Researcher: The site on this archaeal YgjP-like metallopeptidase domain-containing protein mixes greasy helical surface with histidines and charged side chains. How can a nanobody cover the hydrophobic parts without leaving polar groups unpartnered?
The target sequence is: MEKLKKLLIELKKEVGVDKDVKLKIVPMKEKIASLSIDTGILRLNRNVIEKLGEEELKYILLHELIHLKVNDVNHGSLFMEELEKYLEFEKTREIEIEMIKKLILEKRVR
The starting nanobody is: DVQLVESGGGLVQPGGSLRLSCAASESIYNIPFLAWYRQGPGEQRELVAVISEGGFTVYADSVKGRFTISRDNAKNMVYLLMSNLRPEDTAVYYCNRLLGGPWGQGTQVTVSS

Modeller: All structures and binding outcomes here are computed, not measured. Numbering runs sequentially along each chain, not by an antibody scheme, and mutations are always in the binder. Initially, CDR1 lies against target Ile32 and His75, CDR2 follows the helix carrying target Glu96 and Ile100, and CDR3 reaches target Glu30 and Leu103.

Researcher: What does the opening round, P32Y+F56V+L99N, do?

Modeller: It is superior by the score and becomes the parent sequence. In CDR1, Pro32 touches only target Ile32, whereas Tyr32 also reaches target Tyr59, Ile60 and His63 and hydrogen-bonds to His63 and Glu64. In CDR2, Val56 keeps target Arg93 and Ile97 from phenylalanine's wider footprint. In CDR3, Asn99 trades some hydrophobic contact for a hydrogen bond to the target's Glu30 backbone. Tyrosine plausibly suits this mixed surface, but the credit is shared.

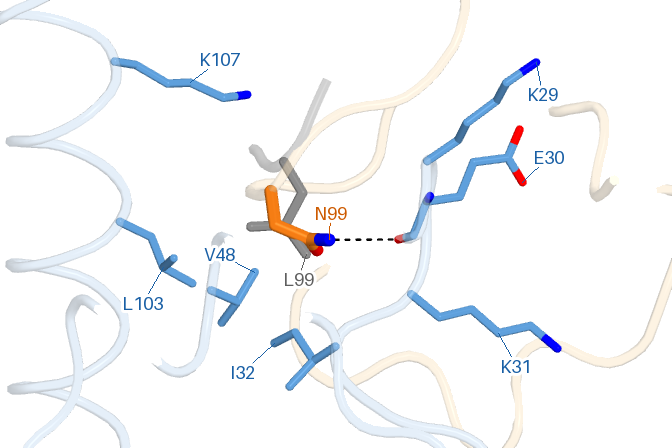
L99N near target Glu30, Ile32 and Leu103, with the old side chain gray, the new one orange and target residues blue. Each close-up shows one of several predicted models, with close polar atoms joined by dashes; the description keeps to bonds found in a majority of the models.

Researcher: And Y32E+S52R+L98F?

Modeller: By the score it is far inferior, and no reliable pose emerges. The parent's Tyr32 contacts, Ser52's hydrogen bond to target Glu96 and Leu98's contacts with target Ile100, Leu103 and Ile104 are all at stake. Glutamate near target Glu64 might be repelled, but the cause is unresolved.

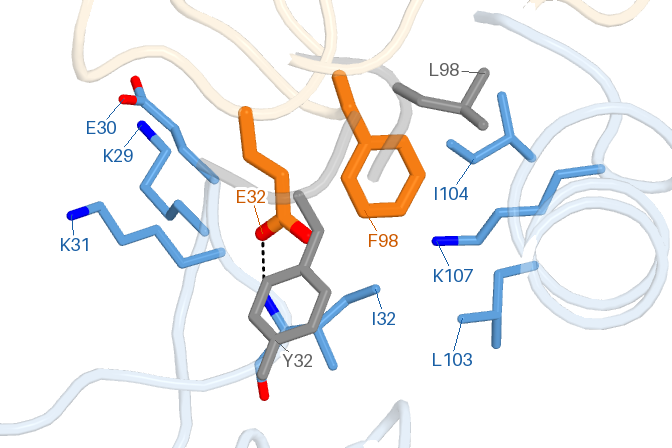
Y32E and L98F with target Ile32, Leu103 and Ile104.

Researcher: How does N30F+S52H fare?

Modeller: It is far inferior by the score, with its placement uncertain. In the parent, Asn30 hydrogen-bonds to target His67 and Ser52 to target Glu96. Rings may be too bulky for these small polar positions.

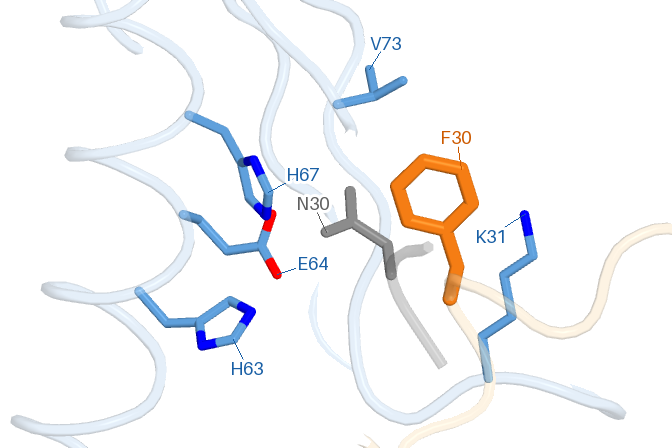
N30F with target His63, Glu64 and His67.

Researcher: What about Y32S+V50Y?

Modeller: This pair is far inferior by the score and gives no trustworthy complex. Serine probably cannot span the pocket Tyr32 fills, while tyrosine may crowd the spot where CDR2's Val50 meets target Ile100.

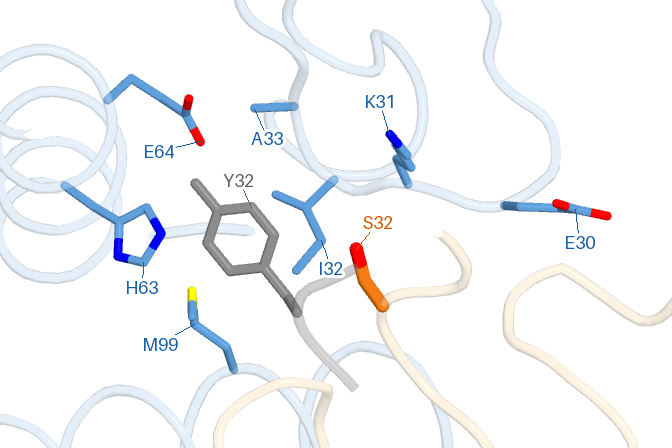
Y32S with target Ile32, His63 and Glu64.

Researcher: Where does Y32F+L98F+G100L land?

Modeller: It is inferior by the score. Phe32 retains tyrosine's ring contacts but has no hydroxyl to bond with target His63 and Glu64. Phe98 loses leucine's contact with target Ile100 and its backbone bond to target Lys107, while Leu100 adds contact with target Glu30 and Lys31. The missing hydrogen bonds may outweigh that addition.

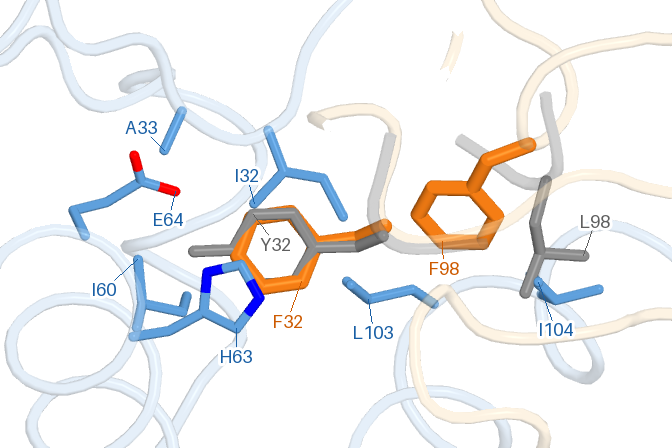
Y32F and L98F with target His63, Glu64, Leu103 and Ile104.

Researcher: Does Y29D+Y32W change anything?

Modeller: It is about level by the score, so the parent sequence stays. Asp29 only grazes target His75, where Tyr29 touches target His67 and Val73 and bonds to the Asp72 backbone. Trp32 loses tyrosine's hydrogen bonds but extends to target Met99, which perhaps offsets the losses.

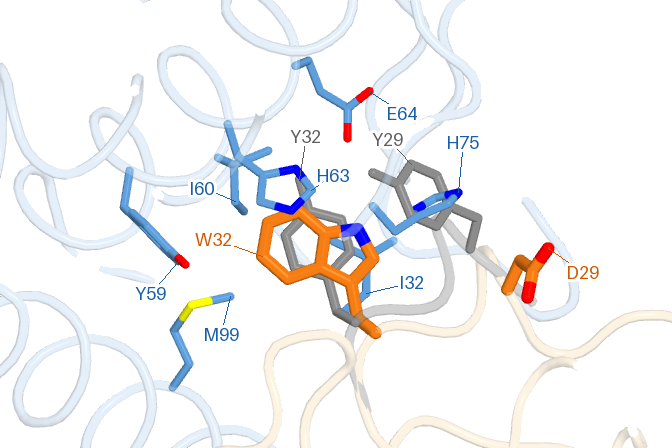
Y32W and Y29D with target Tyr59, His63, His75 and Met99.

Researcher: What comes of L98M+G100E?

Modeller: The result is inferior by the score. Met98 gives up leucine's contacts along the target's Ile100 helix and touches target Ile32 instead. Glu100, like glycine, only brushes target Lys29 and Lys107, so its charge apparently finds no firm partner.

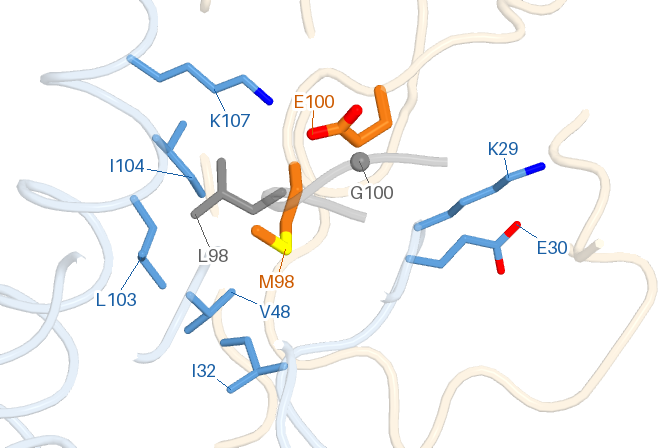
L98M and G100E with target Lys29, Ile32, Leu103 and Lys107.

Researcher: How about E53F+G54S+L98D?

Modeller: Superior by the score, this becomes the parent sequence. In CDR2, Phe53 exchanges glutamate's hydrogen bond to target His63 for contact with target His63, Phe79 and Met80, a largely hydrophobic patch suited to a ring. Where glycine scarcely meets the target, Ser54 touches Phe89, bonds to Glu96 and makes backbone hydrogen bonds to Arg93 and Glu96. Asp98 leaves the helix for target Lys31 and Ile32, bonding to the latter's backbone. Tyr32 loses its bond to target His63, and no mutation's share is isolated.

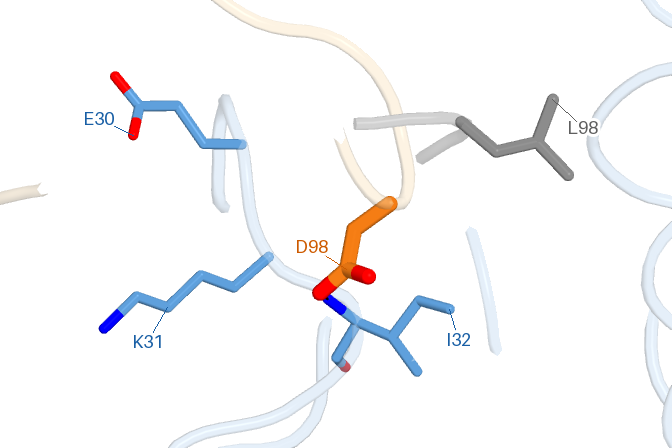
L98D with target Glu30, Lys31 and Ile32, the old binder laid onto the new pose.

Researcher: What happens with Y32F+S52F?

Modeller: The design is far inferior by the score. Phe32 keeps its hydrophobic neighbours but loses the bond to target Glu64. Phe52 lies against target Glu96 and Ile100 without serine's hydrogen bond. Both carboxylates lose a hydroxyl partner, a likely cost.

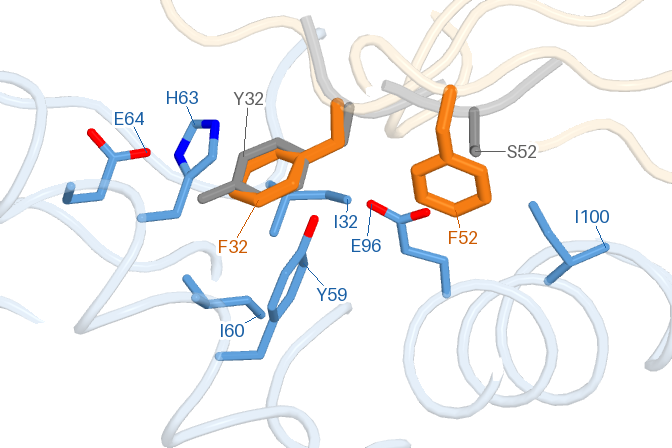
Y32F and S52F with target His63, Glu64, Glu96 and Ile100.

Researcher: And Y29W+G100L?

Modeller: This one is superior by the score and is carried forward. Trp29 keeps tyrosine's contacts with target His67, His75, Gly76 and Phe79 and adds Asp72. Leu100 settles against target Glu30, Lys31 and Ile32, a loop that glycine hardly reaches. Binder Asn99 and Gly101 gain hydrogen bonds to the target backbone at Leu103 and Lys29, respectively. Fuller coverage seems to outweigh the lost salt bridge between binder Arg97 and target Glu30.

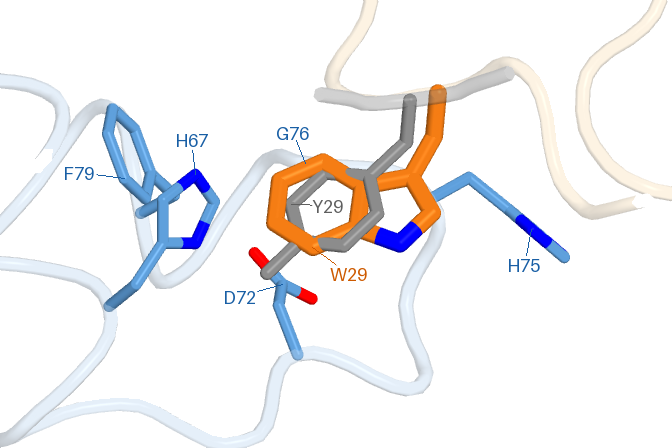
Y29W with target His67, Asp72, His75, Gly76 and Phe79.

Researcher: What does F33L+S54D+R97T give?

Modeller: A design far inferior by the score. In CDR1, Phe33 spans target Ile32, Glu96, Met99 and Ile100, but Leu33 retains only Ile100. Asp54 replaces serine's hydrogen bonds with a negative charge beside target Glu96, probably a repulsive pairing. CDR3 position 97 makes little contact either way.

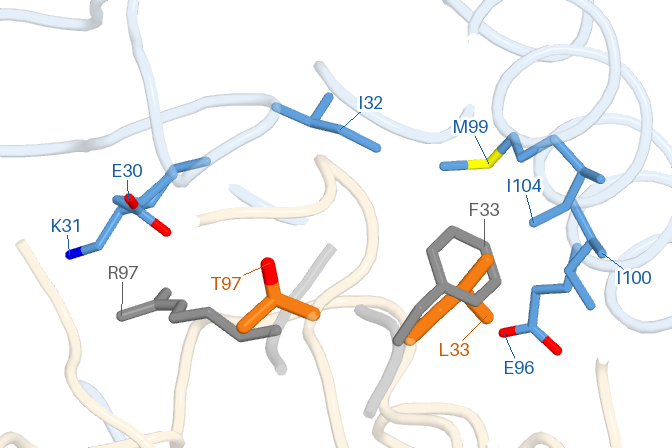
F33L and R97T with target Glu30, Ile32, Met99 and Ile100.

Researcher: How does Y32W+F53I+G101H compare?

Modeller: It ranks as inferior by the score. Trp32 adds target Met99 but forfeits the bond to Glu64. Ile53 keeps target His63 and gains His75, yet misses Phe79 and Met80. His101 lacks glycine's backbone pairing with target Lys29. Any of these losses could contribute.

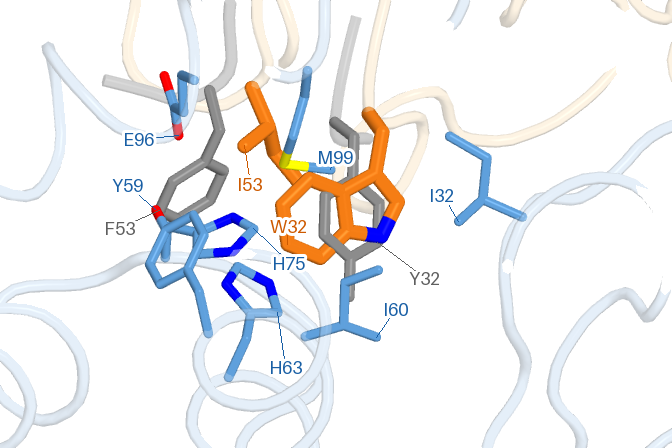
Y32W and F53I with target Tyr59, His63, His75 and Met99.

Researcher: What about W29F+F53A+D98G?

Modeller: By the score, it is inferior. Phe29 keeps tryptophan's contacts except target Asp72, Ala53 vacates the target's His63, Phe79 and Met80 patch, and Gly98 lets go of target Ile32. All three side chains shrink, so reduced coverage is a reasonable explanation.

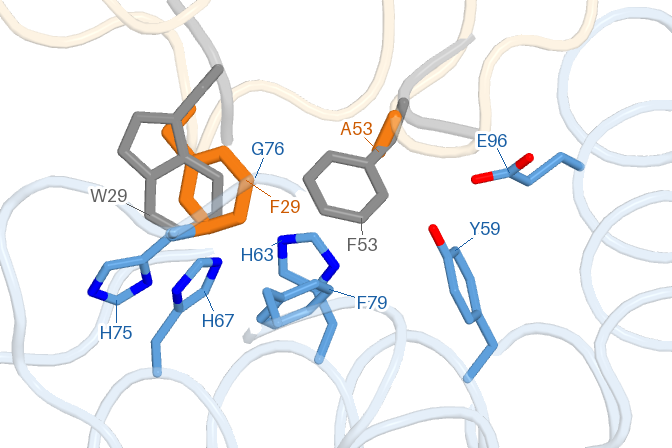
W29F and F53A with target His63, His67, His75 and Phe79.

Researcher: And W29S+Y32F?

Modeller: That is inferior by the score too. Ser29 holds no lasting contact where tryptophan covers the target's His67 to Phe79 region, and Phe32 cannot bond to target Glu64. The lost surface and the lost hydroxyl may both matter.

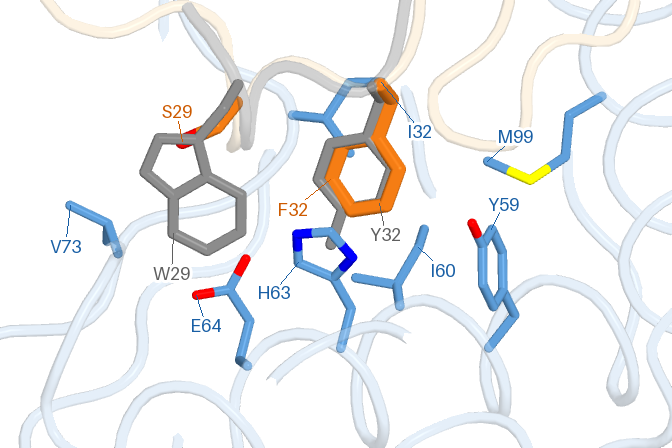
Y32F and W29S with target Tyr59, His63, Glu64 and Val73.

Researcher: How does N30D+G101Y turn out?

Modeller: It is superior by the score and takes over as the parent sequence. Asp30 rests against target His67, which asparagine only skims in the preceding parent. Tyr101 preserves the backbone pairing with target Lys29 and adds contact with that residue. A carboxylate can suit histidine, and a ring can lie along lysine's carbon chain, though either mutation could explain the gain.

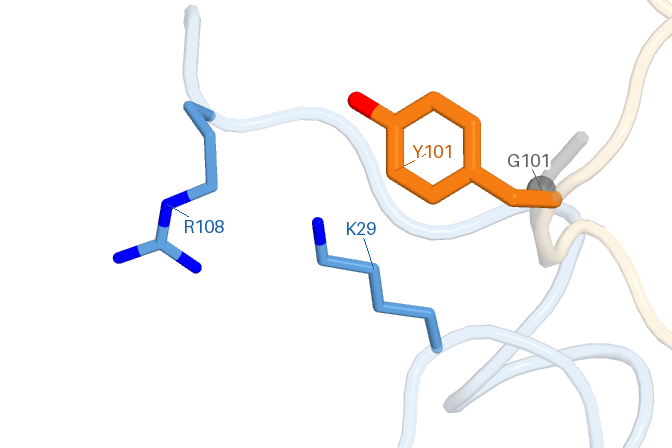
G101Y with target Lys29 and Arg108.

Researcher: What is the effect of F33M+V50I+V56I?

Modeller: The combination is far inferior by the score. Met33 keeps target Ile100 but swaps Ile32, Glu96 and Met99 for Leu103 and Ile104. Ile50 adds target Ile104, and Ile56 has the same partners as valine. Binder Asn99 loses its bond to target Leu103. Losing the central ring may matter, although the contacts do not clearly explain so large a drop.

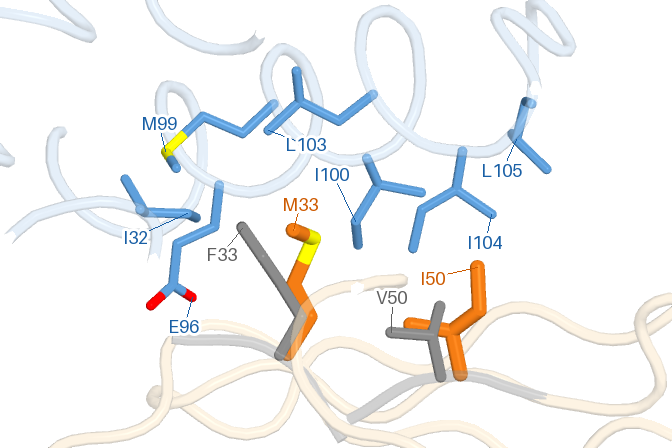
F33M and V50I with target Ile32, Met99, Ile100 and Ile104.

Researcher: Where does V58L+P102E stand?

Modeller: It is inferior by the score. In CDR2, Leu58 loosens valine's contact with target Ile100 despite being larger. In CDR3, Glu102 still touches target Glu30, as proline does, but brings like charges together. Tyr101's backbone pairing with target Lys29 also disappears, suggesting a disturbed loop.

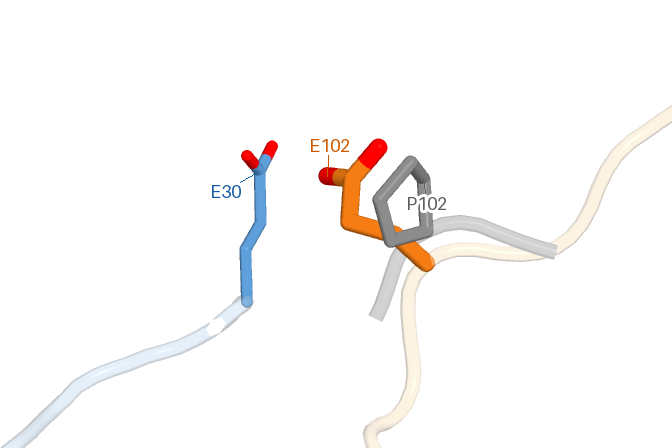
P102E with target Glu30.

Researcher: And Y32L+D98Y+Y101G?

Modeller: The outcome is far inferior by the score. Leu32 keeps target Ile32 and Tyr59 but loses Ile60, His63 and the bond to Glu64. Tyr98 touches only target Ile32, as aspartate does, and Gly101 gives up the hold on target Lys29. Weakening both CDR1 and CDR3 contacts probably explains the fall.

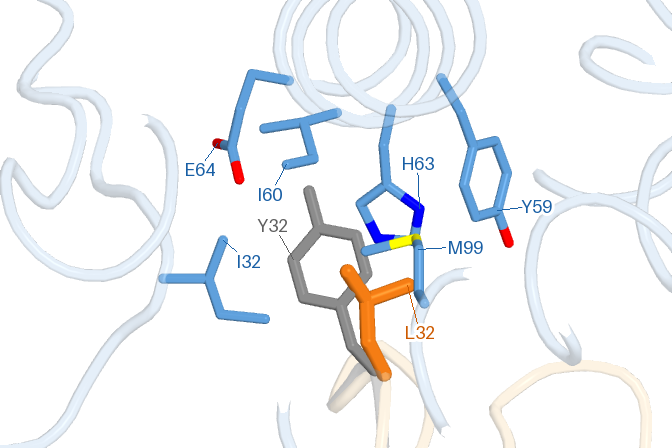
Y32L with target Ile32, Tyr59, Ile60, His63 and Glu64.

Researcher: Which design is best overall?

Modeller: The parent sequence from the N30D+G101Y round. It carries Y29W+N30D+P32Y+E53F+G54S+F56V+L98D+L99N+G100L+G101Y and is far superior to the start by the score. Its predicted interface is confident, though real binding is unknown.
Its sequence is: DVQLVESGGGLVQPGGSLRLSCAASESIWDIYFLAWYRQGPGEQRELVAVISFSGVTVYADSVKGRFTISRDNAKNMVYLLMSNLRPEDTAVYYCNRDNLYPWGQGTQVTVSS

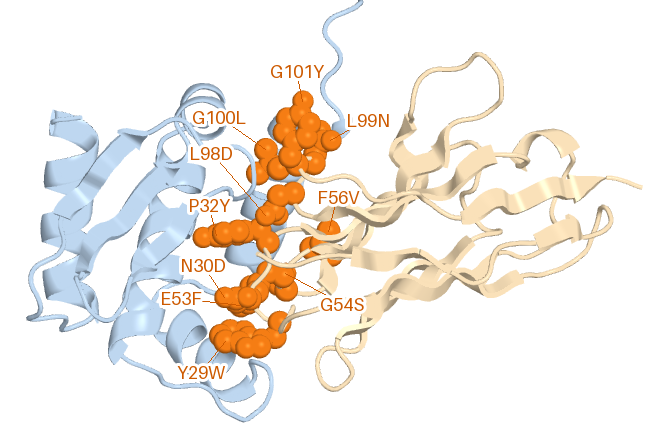
The whole final complex, with the target pale blue, the binder pale orange and side chains that differ from the start as orange spheres.

Researcher: So what does this target want from a binder?

Modeller: The predictions favor aromatic coverage with well-placed hydrogen bonds, though every round combines mutations, so single-position preferences are inferences. Binder Trp29 covers target His67, His75 and Phe79, with Asp30 alongside. Tyr32 fills the pocket at target Tyr59, Ile60 and His63 while bonding to Glu64. Phe33 bridges target Ile32 and the Ile100 helix, and Phe53 meets target Phe79 and Met80.

In CDR2, they favor small hydroxyl side chains at 52 and 54 facing target Glu96, and compact valines at 50, 56 and 58 along the helix. In CDR3, Asp98, Leu100 and Tyr101 follow the target's Lys29 to Ile32 loop, while Asn99 bonds to its Leu103 backbone. The changes they suggest avoiding are bulk at binder position 52, smaller side chains at 32, 33 and 53, and added negative charge at 54 or 102, beside target Glu96 and Glu30.